Scientist: The target is the cell division control protein 45 homolog from Saccharolobus solfataricus: MVKRNSKEIVMEVFLGEPNNQEIREVVRNVYSKDNLCLSAYYSIEPILFSFIISKNTKNSFTLSFIPEECETQIRLDANGKWIIDNKKKYFLGQNSFCSYLPITAEDVLPIVSCIITSTILDRRSLSEWELETIREMEKFDMTIEKNLKIPAYKTLPAFLSLMFSLDPYIPGISGNRENAISLIREVNASEISKLEDLNESQLNTLLFRIISTIVKENPKFTRDDIITDRFFYLDYDILELAFSLIYSFDTIGSNEILQFVLSSSYAEALISRFRQTLSKGFSINSIENKQSYYIVETSNLTSPLLAQIILLQLQKIRRDKMIVIRDNDRLFTSRFFIPSVKKEGLIKIDDRVKNLIGI

The starting nanobody is: EVQLVESGGGLVKPGGSLRLSCAASGFTFSSYYMAWFRQAPGKEREFVSAIYSGGSTYYADSVKGRFTISRDNAKNSLYLQMNSLRAEDTAVYYCVTYTREGDKITIYWGQGTLVTVSS

The two are predicted to dock like this:
């Protein structure tokens, strides 16, 4: 996890705006190499970026999580995102690395998923450059509309869409099947109705309830946080897919991301696994603030990264310490939070791990 | 060292069939994802079919129902049975895998085998 402070923000201002055309050219040069070794930090965006490029390498591609091992590097520091190639540094600001990739029909789904995942993890809106990049994908039948930031609102029964909502996290509703059903009944809708099918009165009542509930935990929450640009491609809701990618990346590892990039139909497996997990219900039961980590007690929510995304919205934590999940007698985190531990997926917190990370 | 060697390409008339093979060495074949990609002249590489280590298979919409991917773990070989071939199937077909060693993930491409579908 990278944390920014006020001195580093001042340095970013001196760096100026990204030179998007220059960065696009550097990415094209990297994209065209016959053999490529790329060093990246352990996060889903640099991994997606790397594997998309790998589809164009002629002979071989290596992604290394060992810093500076390769001449081509993608980095994150307090000022923002960087590409290093042939010892030259190129500043991206906060823009997704994937917003500079060549857009082909084969790569629309991985690229848009990468950009949206980046905004979720960074807790930011799309930049103008990123939105322009996504708009180029409309030629490939990408659909863009302003609508509910609720997953699969066009295709799932409304109570499942609400139950599956992680951003926004809706206290008492997200992860809670019975309460999600009850809320849909309160707005006089059928349990099998889709959120898309609600009339204006039903929708306004539902939005009032959702906003009122969230504001109790996050007073800064507004309508703009739940009515946002929504993106759909090949019947996939990109928001739902992005969360499915985050879940599998965090709980299983980078090979899940590679399989998705190499075969975009793997998206169905990612979404199905994530829906099955969420369908069991989940809860965040308690938070303990320790000196060097948060202990988050959960039921059926095993991704420390997803727990962080939820708890930051609720203003229950800061982005200053790693997340440790307690699920019954198990204490674990994931490689996202302790990248020096080279095992991917969920990492049990035992004496060896404590010594390695100094806790 | 990982090596992927494709074979079985050739000239075939529309409606015909071909069977591609990929001989793999240098890794534990049964543990890894295997796939076929193809690249027509002047176009990007595109996904054709994949078989995961657990045996699940996936196909691009353009080949579904006509192509069948399979693997023989005893022979370290990947296959693509191509039936009802069309002119638009003309491409160089590549075998691909990836391996993992510690903090490195390496993706390997074969040299390719040319399939030409022409009357």
């Amino acid at each position: 996890m990278v944390k920014r402070n006020s001195k580093e923000i001042v340095m970013e201002v001196f760096l100026g705006e990204p030179n998007n055309q220059e960065i696009r050219e550097v990415v094209r040069n990297v994209y065209s190499k016959d053999n490529l070794c790329l060093s990246a930090y352990y996060s889903i965006e640099p991994i997606l970026f790397s594997f998309i490029i790998s589809k164009n390498t002629k002979n071989s591609f290596t992604l290394s999580f060992i810093p500076e091992e390769c001449e081509t590097q993608i980095r994150l520091d307090a000022n923002g995102k960087w590409i290093i190639d042939n010892k030259k540094k190129y500043f991206l600001g906060q823009n997704s690395f994937c917003s500079y990739l060549p857009i082909t029909a084969e790569d629309v789904l991985p690229i848009v998923s990468c950009i949206i995942t980046s905004t979720i993890l960074d807790r930011r809106s799309l930049s103008e450059w990123e939105l322009e990049t996504i708009r180029e994908m409309e030629k490939f039948d990408m659909t863009i509309e302003k609508n509910l930031k609720i997953p699969a609102y066009k295709t799932l029964p409304a109570f499942l869409s609400l139950m599956f909502s992680l951003d926004p996290y809706i206290p008492g509703i997200s992860g809670n099947r019975e309460n999600a059903i009850s809320l849909i009944r309160e707005v006089n809708a059928s349990e099998i109705s889709k959120l898309e099918d609600l009339n204006e009165s039903q929708l306004n009542t539902l939005l009032f309830r959702i906003i009122s509930t969230i504001v109790k935990e996050n007073p800064k929450f507004t309508r703009d946080d739940i009515i946002t640009d929504r993106f759909f491609y090949l019947d996939y809701d990109i928001l739902e897919l992005a969360f499915s990618l985050i879940y599998s990346f965090d709980t299983i590892g980078s090979n899940e991301i590679l399989q998705f990039v190499l075969s975009s139909s793997y998206a169905e497996a990612l979404i199905s696994r994530f829906r099955q997990t969420l369908s069991k219900g989940f809860s965040i039961n308690s938070i303990e603030n320790k000196q060097s980590y948060y202990i988050v007690e959960t039921s059926n929510l095993t991704s420390p990264l997803l727990a962080q995304i939820i708890l930051l919205q609720l203003q229950k934590i800061r982005r200053d310490k790693m997340i440790v999940i307690r699920d019954n007698d198990r204490l674990f985190t994931s490689r996202f939070f302790i990248p020096s531990v080279k095992k991917e997926g969920l990492i049990k917190i035992d004496d060896r791990v404590k010594n390695l990370i100094g806790i | 060292e990982v090596q992927l060697v494709e074979s079985g390409g050739g000239l075939v008339k529309p409606g015909g069939s071909l069977r591609l093979s990929c001989a793999a060495s240098g890794f534990t074949f049964s543990s890894y994802y295997m796939a076929w990609f193809r690249q027509a002249p002047g176009k990007e590489r595109e996904f054709v079919s994949a078989i995961y280590s657990g045996g699940s298979t996936y196909y691009a919409d353009s080949v579904k129902g006509r192509f069948t991917i399979s693997r023989d773990n005893a022979k370290n070989s990947l296959y693509l049975q191509m039936n009802s071939l069309r002119a638009e199937d003309t491409a160089v077909y590549y075998c691909v895998t990836y391996t993992r060693e510690g903090d490195k993930i390496t993706i390997y491409w074969g040299q390719g085998t040319l399939v030409t579908v022409s009357s």

Colleague: All structures and binding outcomes here are predictions, with no measurements behind them.

Scientist: Numbering sequentially along each chain, what does Y33->A + Y52->F do in the nanobody's CDR1 and CDR2?

Colleague: Predicted binding is greatly reduced. Y33 rests against target L262, which alanine cannot reach, and F52 keeps target Q259 but loses Y266. Uncovering hydrophobic surface may be the cost, though the edits aren't separated. The starting design remains the parent.

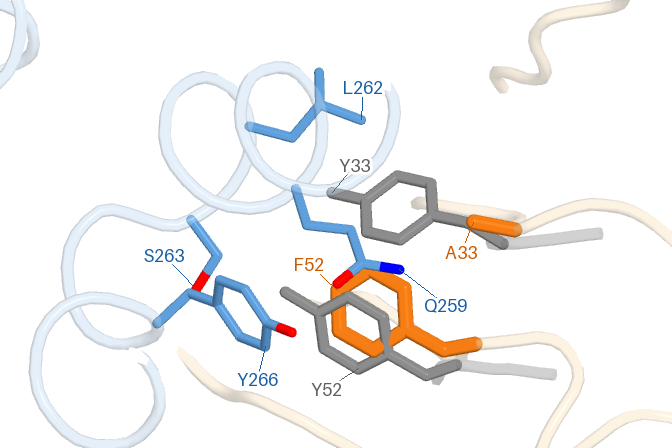
Y33->A + Y52->F near target Q259, L262, S263 and Y266, with old side chains gray, new ones orange and target residues blue. Dashes in these pictures mark polar contacts in a single prediction; only those that persist from model to model count as bonds in the text.

Scientist: What about I107->Y in CDR3?

Colleague: It sharply reduces predicted binding and is dropped. Isoleucine nestles among target F51, F61 and L258. Tyrosine keeps F61 and hydrogen-bonds to target S54, but loses F51 and L258, suggesting that this hydrophobic spot prefers a compact, nonpolar side chain.

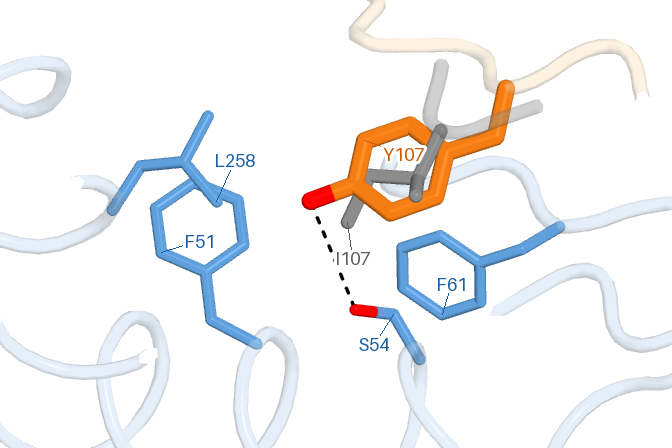
I107->Y with target F51, S54, F61 and L258.

Scientist: And Y33->S alone?

Colleague: Predicted binding is reduced, so the parent stays. Serine only grazes target Q259 and gives up the ring's contact with L262. This single edit supports the idea that covering that leucine matters.

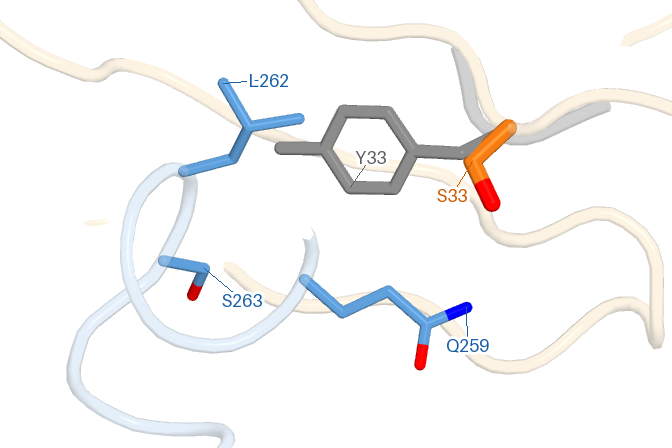
Y33->S beside target Q259, L262 and S263.

Scientist: How does Y52->F + Y58->W in CDR2 fare?

Colleague: Predicted binding is slightly improved, and this variant becomes the parent. F52 lies against target Q259 and Y266, as tyrosine did. Where Y58 met only target Y266, W58 also reaches S265 and A269. The broader ring may help, but neither edit can take sole credit.

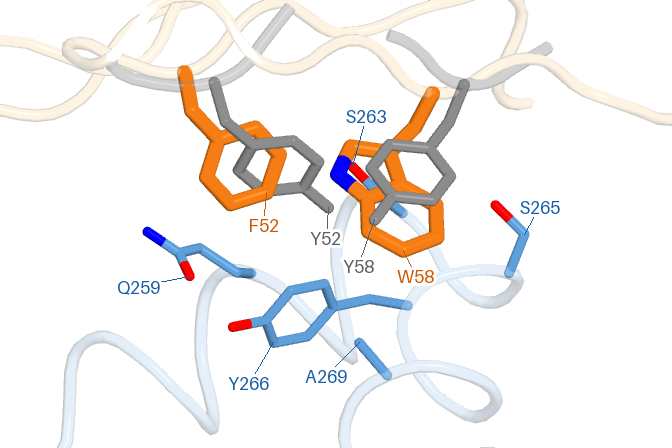
Y52->F + Y58->W with target Q259, S263, S265, Y266 and A269.

Scientist: What happens with Y59->T, next door?

Colleague: That reduces predicted binding, so Y59 stays. Tyrosine only brushes target S265, and threonine makes no lasting contact, which explains little. The effect may be indirect, since framework R45 and F47 lose hydrogen bonds to target K55 and E106, respectively.

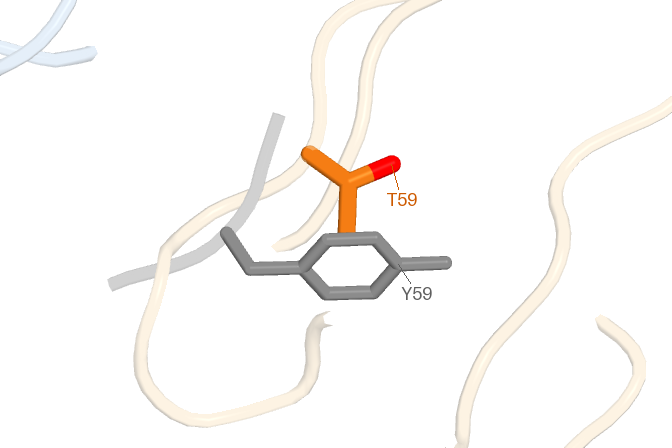
Y59->T, with no target residue near enough to be drawn.

Scientist: And W58->Y + Y98->W?

Colleague: Predicted binding is reduced, and neither edit is kept. Y58 retains target Y266 but loses S265 and A269. In CDR3, Y98 touches target N255 and L258 and hydrogen-bonds to Q259, whereas W98 lies against L258 and L262 without that bond. Either edit could be responsible.

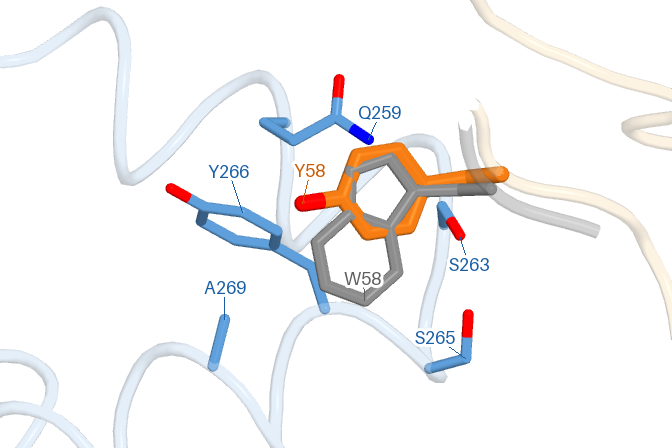
W58->Y with target Q259, S263, S265, Y266 and A269.

Scientist: What does A35->Y do in CDR1?

Colleague: It improves predicted binding, giving a new parent. Alanine has no stable contact, while tyrosine hydrogen-bonds to target Q259 and covers L262, which the binder's Y33 relinquishes. A ring tipped with a hydroxyl seems well suited to this helix, where a polar amide sits beside a leucine.

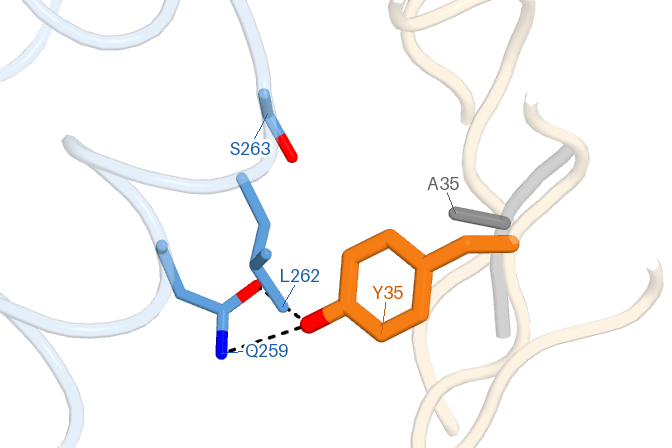
A35->Y beside target Q259, L262 and S263.

Scientist: How about Y33->Q + R100->L + D103->I + K104->D?

Colleague: Predicted binding is greatly reduced, so the parent stands. In CDR3, R100, D103 and K104 form salt bridges with target E344, R335 and E69, respectively, and all are lost. L100 still touches target E344, I103 lies against F65 and I66, and D104 hydrogen-bonds to S64. Position 33 trades target Q259 for N255. Lost charge pairing is a plausible cause, but the whole nanobody also shifts, obscuring individual effects.

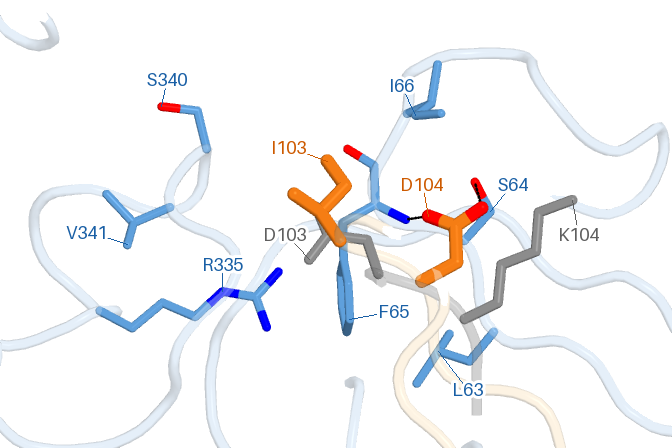
D103->I + K104->D with target L63, S64, F65, I66 and R335.

Scientist: And I105->Q + T106->F + I107->W, further along CDR3?

Colleague: This variant's predicted binding is far weaker, and it is set aside. In the parent, I105 and I107 pair backbone to backbone with target strand residues L63 and F61, and both touch F51, while T106 hydrogen-bonds to target T62. The variant cannot be placed reliably, so its contacts are unknown. Added polarity and bulk may disrupt that fit.

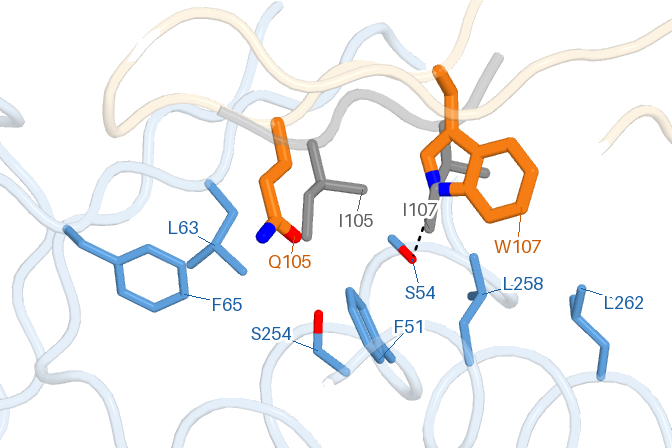
I105->Q + I107->W with target F51, S54, L63, F65, S254, L258 and L262.

Scientist: What comes of Y33->A + M34->A + F52->W + W58->Y?

Colleague: Predicted binding is slightly improved, and all four edits carry forward. W52 stays against target Q259 and Y266 and adds a hydrogen bond to Q259, which phenylalanine's ring cannot offer. Y58 keeps only target Y266, A33 nearly loses touch with Q259, and position 34 has no steady contact either way. Removing Y33 may be tolerable now because Y35 covers target L262, though no edit is isolated.

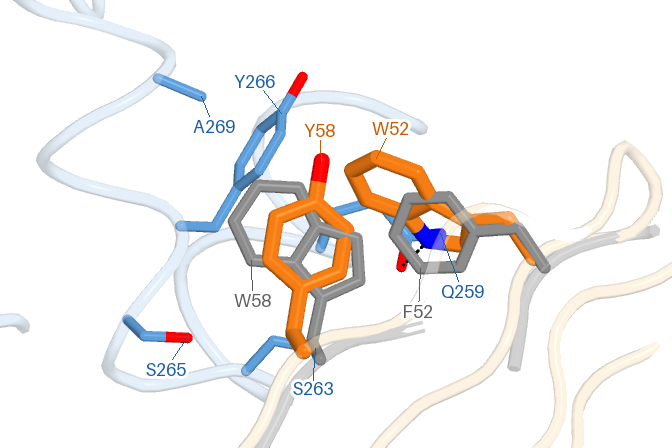
F52->W + W58->Y with target Q259, S263, S265, Y266 and A269.

Scientist: What about W52->F + K104->R + Y108->V?

Colleague: Predicted binding is essentially unchanged, and the parent is retained. F52 still touches target Q259 and Y266, without the hydrogen bond. R104 preserves the salt bridge to target E69 while leaning on I66 instead of T62. V108 only skims target N59 and S60, where Y108 rested on S60.

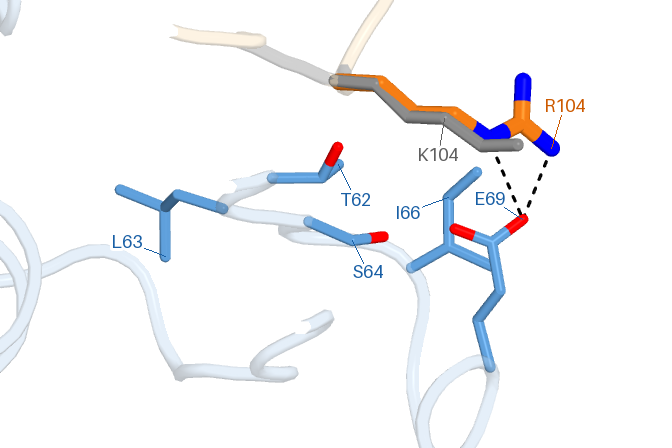
K104->R with target T62, L63, S64, I66 and E69.

Scientist: And W52->H + I105->F?

Colleague: Predicted binding stays about level, so neither is adopted. H52 keeps tryptophan's contacts, including the bond to target Q259. F105 retains target F51 and the backbone pairing with L63, and spreads onto F65, S254, N255 and L258. Touching more surface brings no evident gain in this combination.

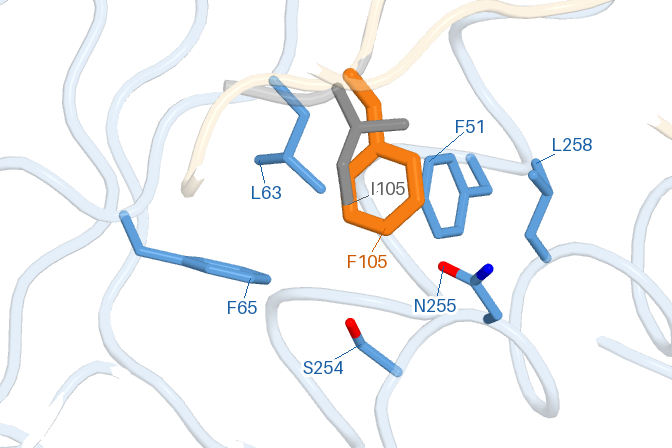
I105->F among target F51, L63, F65, S254, N255 and L258.

Scientist: How does W52->Y + Y98->W + K104->R compare?

Colleague: There is little change in predicted binding, and the parent stays. Y52 bonds to target Q259 but loses Y266. W98 touches target N255 and L258 without tyrosine's hydrogen bond to N255, and R104 still pairs with target E69. Tryptophan at 98 therefore seems acceptable in this setting.

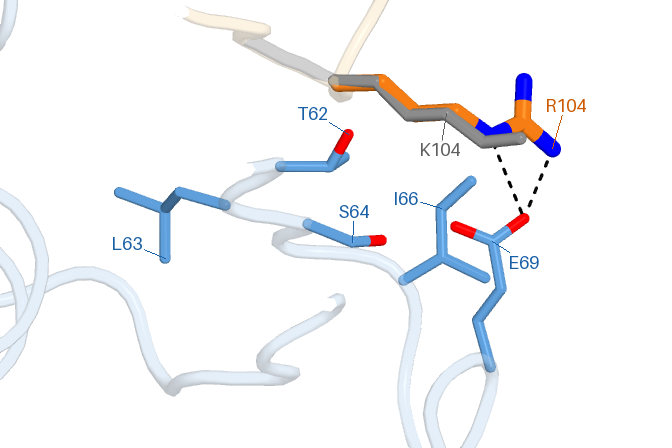
K104->R beside target T62, L63, S64, I66 and E69.

Scientist: And just W52->Y + K104->R?

Colleague: That leaves predicted binding about the same, so it isn't carried forward. Y52 lies against target Q259 and Y266 without the hydrogen bond, and R104 maintains the bridge to target E69. Preserving the ring and the positive charge appears sufficient.

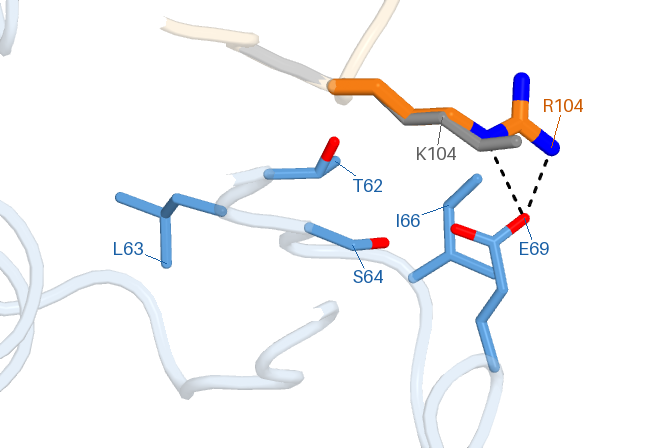
K104->R near target T62, L63, S64, I66 and E69.

Scientist: Which design is best overall?

Colleague: The one carrying Y33->A + M34->A + A35->Y + Y52->W. Its predicted binding is greatly improved over the start, and its interface is modelled with confidence: EVQLVESGGGLVKPGGSLRLSCAASGFTFSSYAAYWFRQAPGKEREFVSAIWSGGSTYYADSVKGRFTISRDNAKNSLYLQMNSLRAEDTAVYYCVTYTREGDKITIYWGQGTLVTVSS

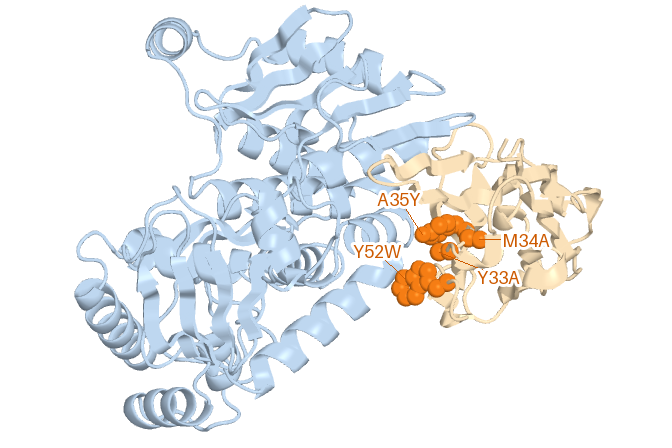
The whole final complex, with the target pale blue, the binder pale orange and side chains that differ from the start as orange spheres.

Scientist: So what does this target want from a binder?

Colleague: The predictions favor aromatic cover over target L258, Q259, L262 and Y266. The clearest single gain is the binder's Y35, which both bonds to Q259 and covers L262, alongside framework F37 and F47. Binder positions 52, 58 and 98 accept different aromatic rings, depending on the accompanying edits.

They also favor a CDR3 that pairs with the backbone of target F61, L63 and F65, with a hydrophobic residue at 105 and isoleucine at 107. Around that stretch, the preferred designs keep complementary charges: R100 for target E344, D103 for target R335, and lysine or arginine at 104 for target E69.

They disfavor tyrosine at 107, threonine at 59, replacing those CDR3 charges together, loading 105 to 107 with polar and bulky residues at once, and shrinking Y33 without Y35 in place to cover target L262.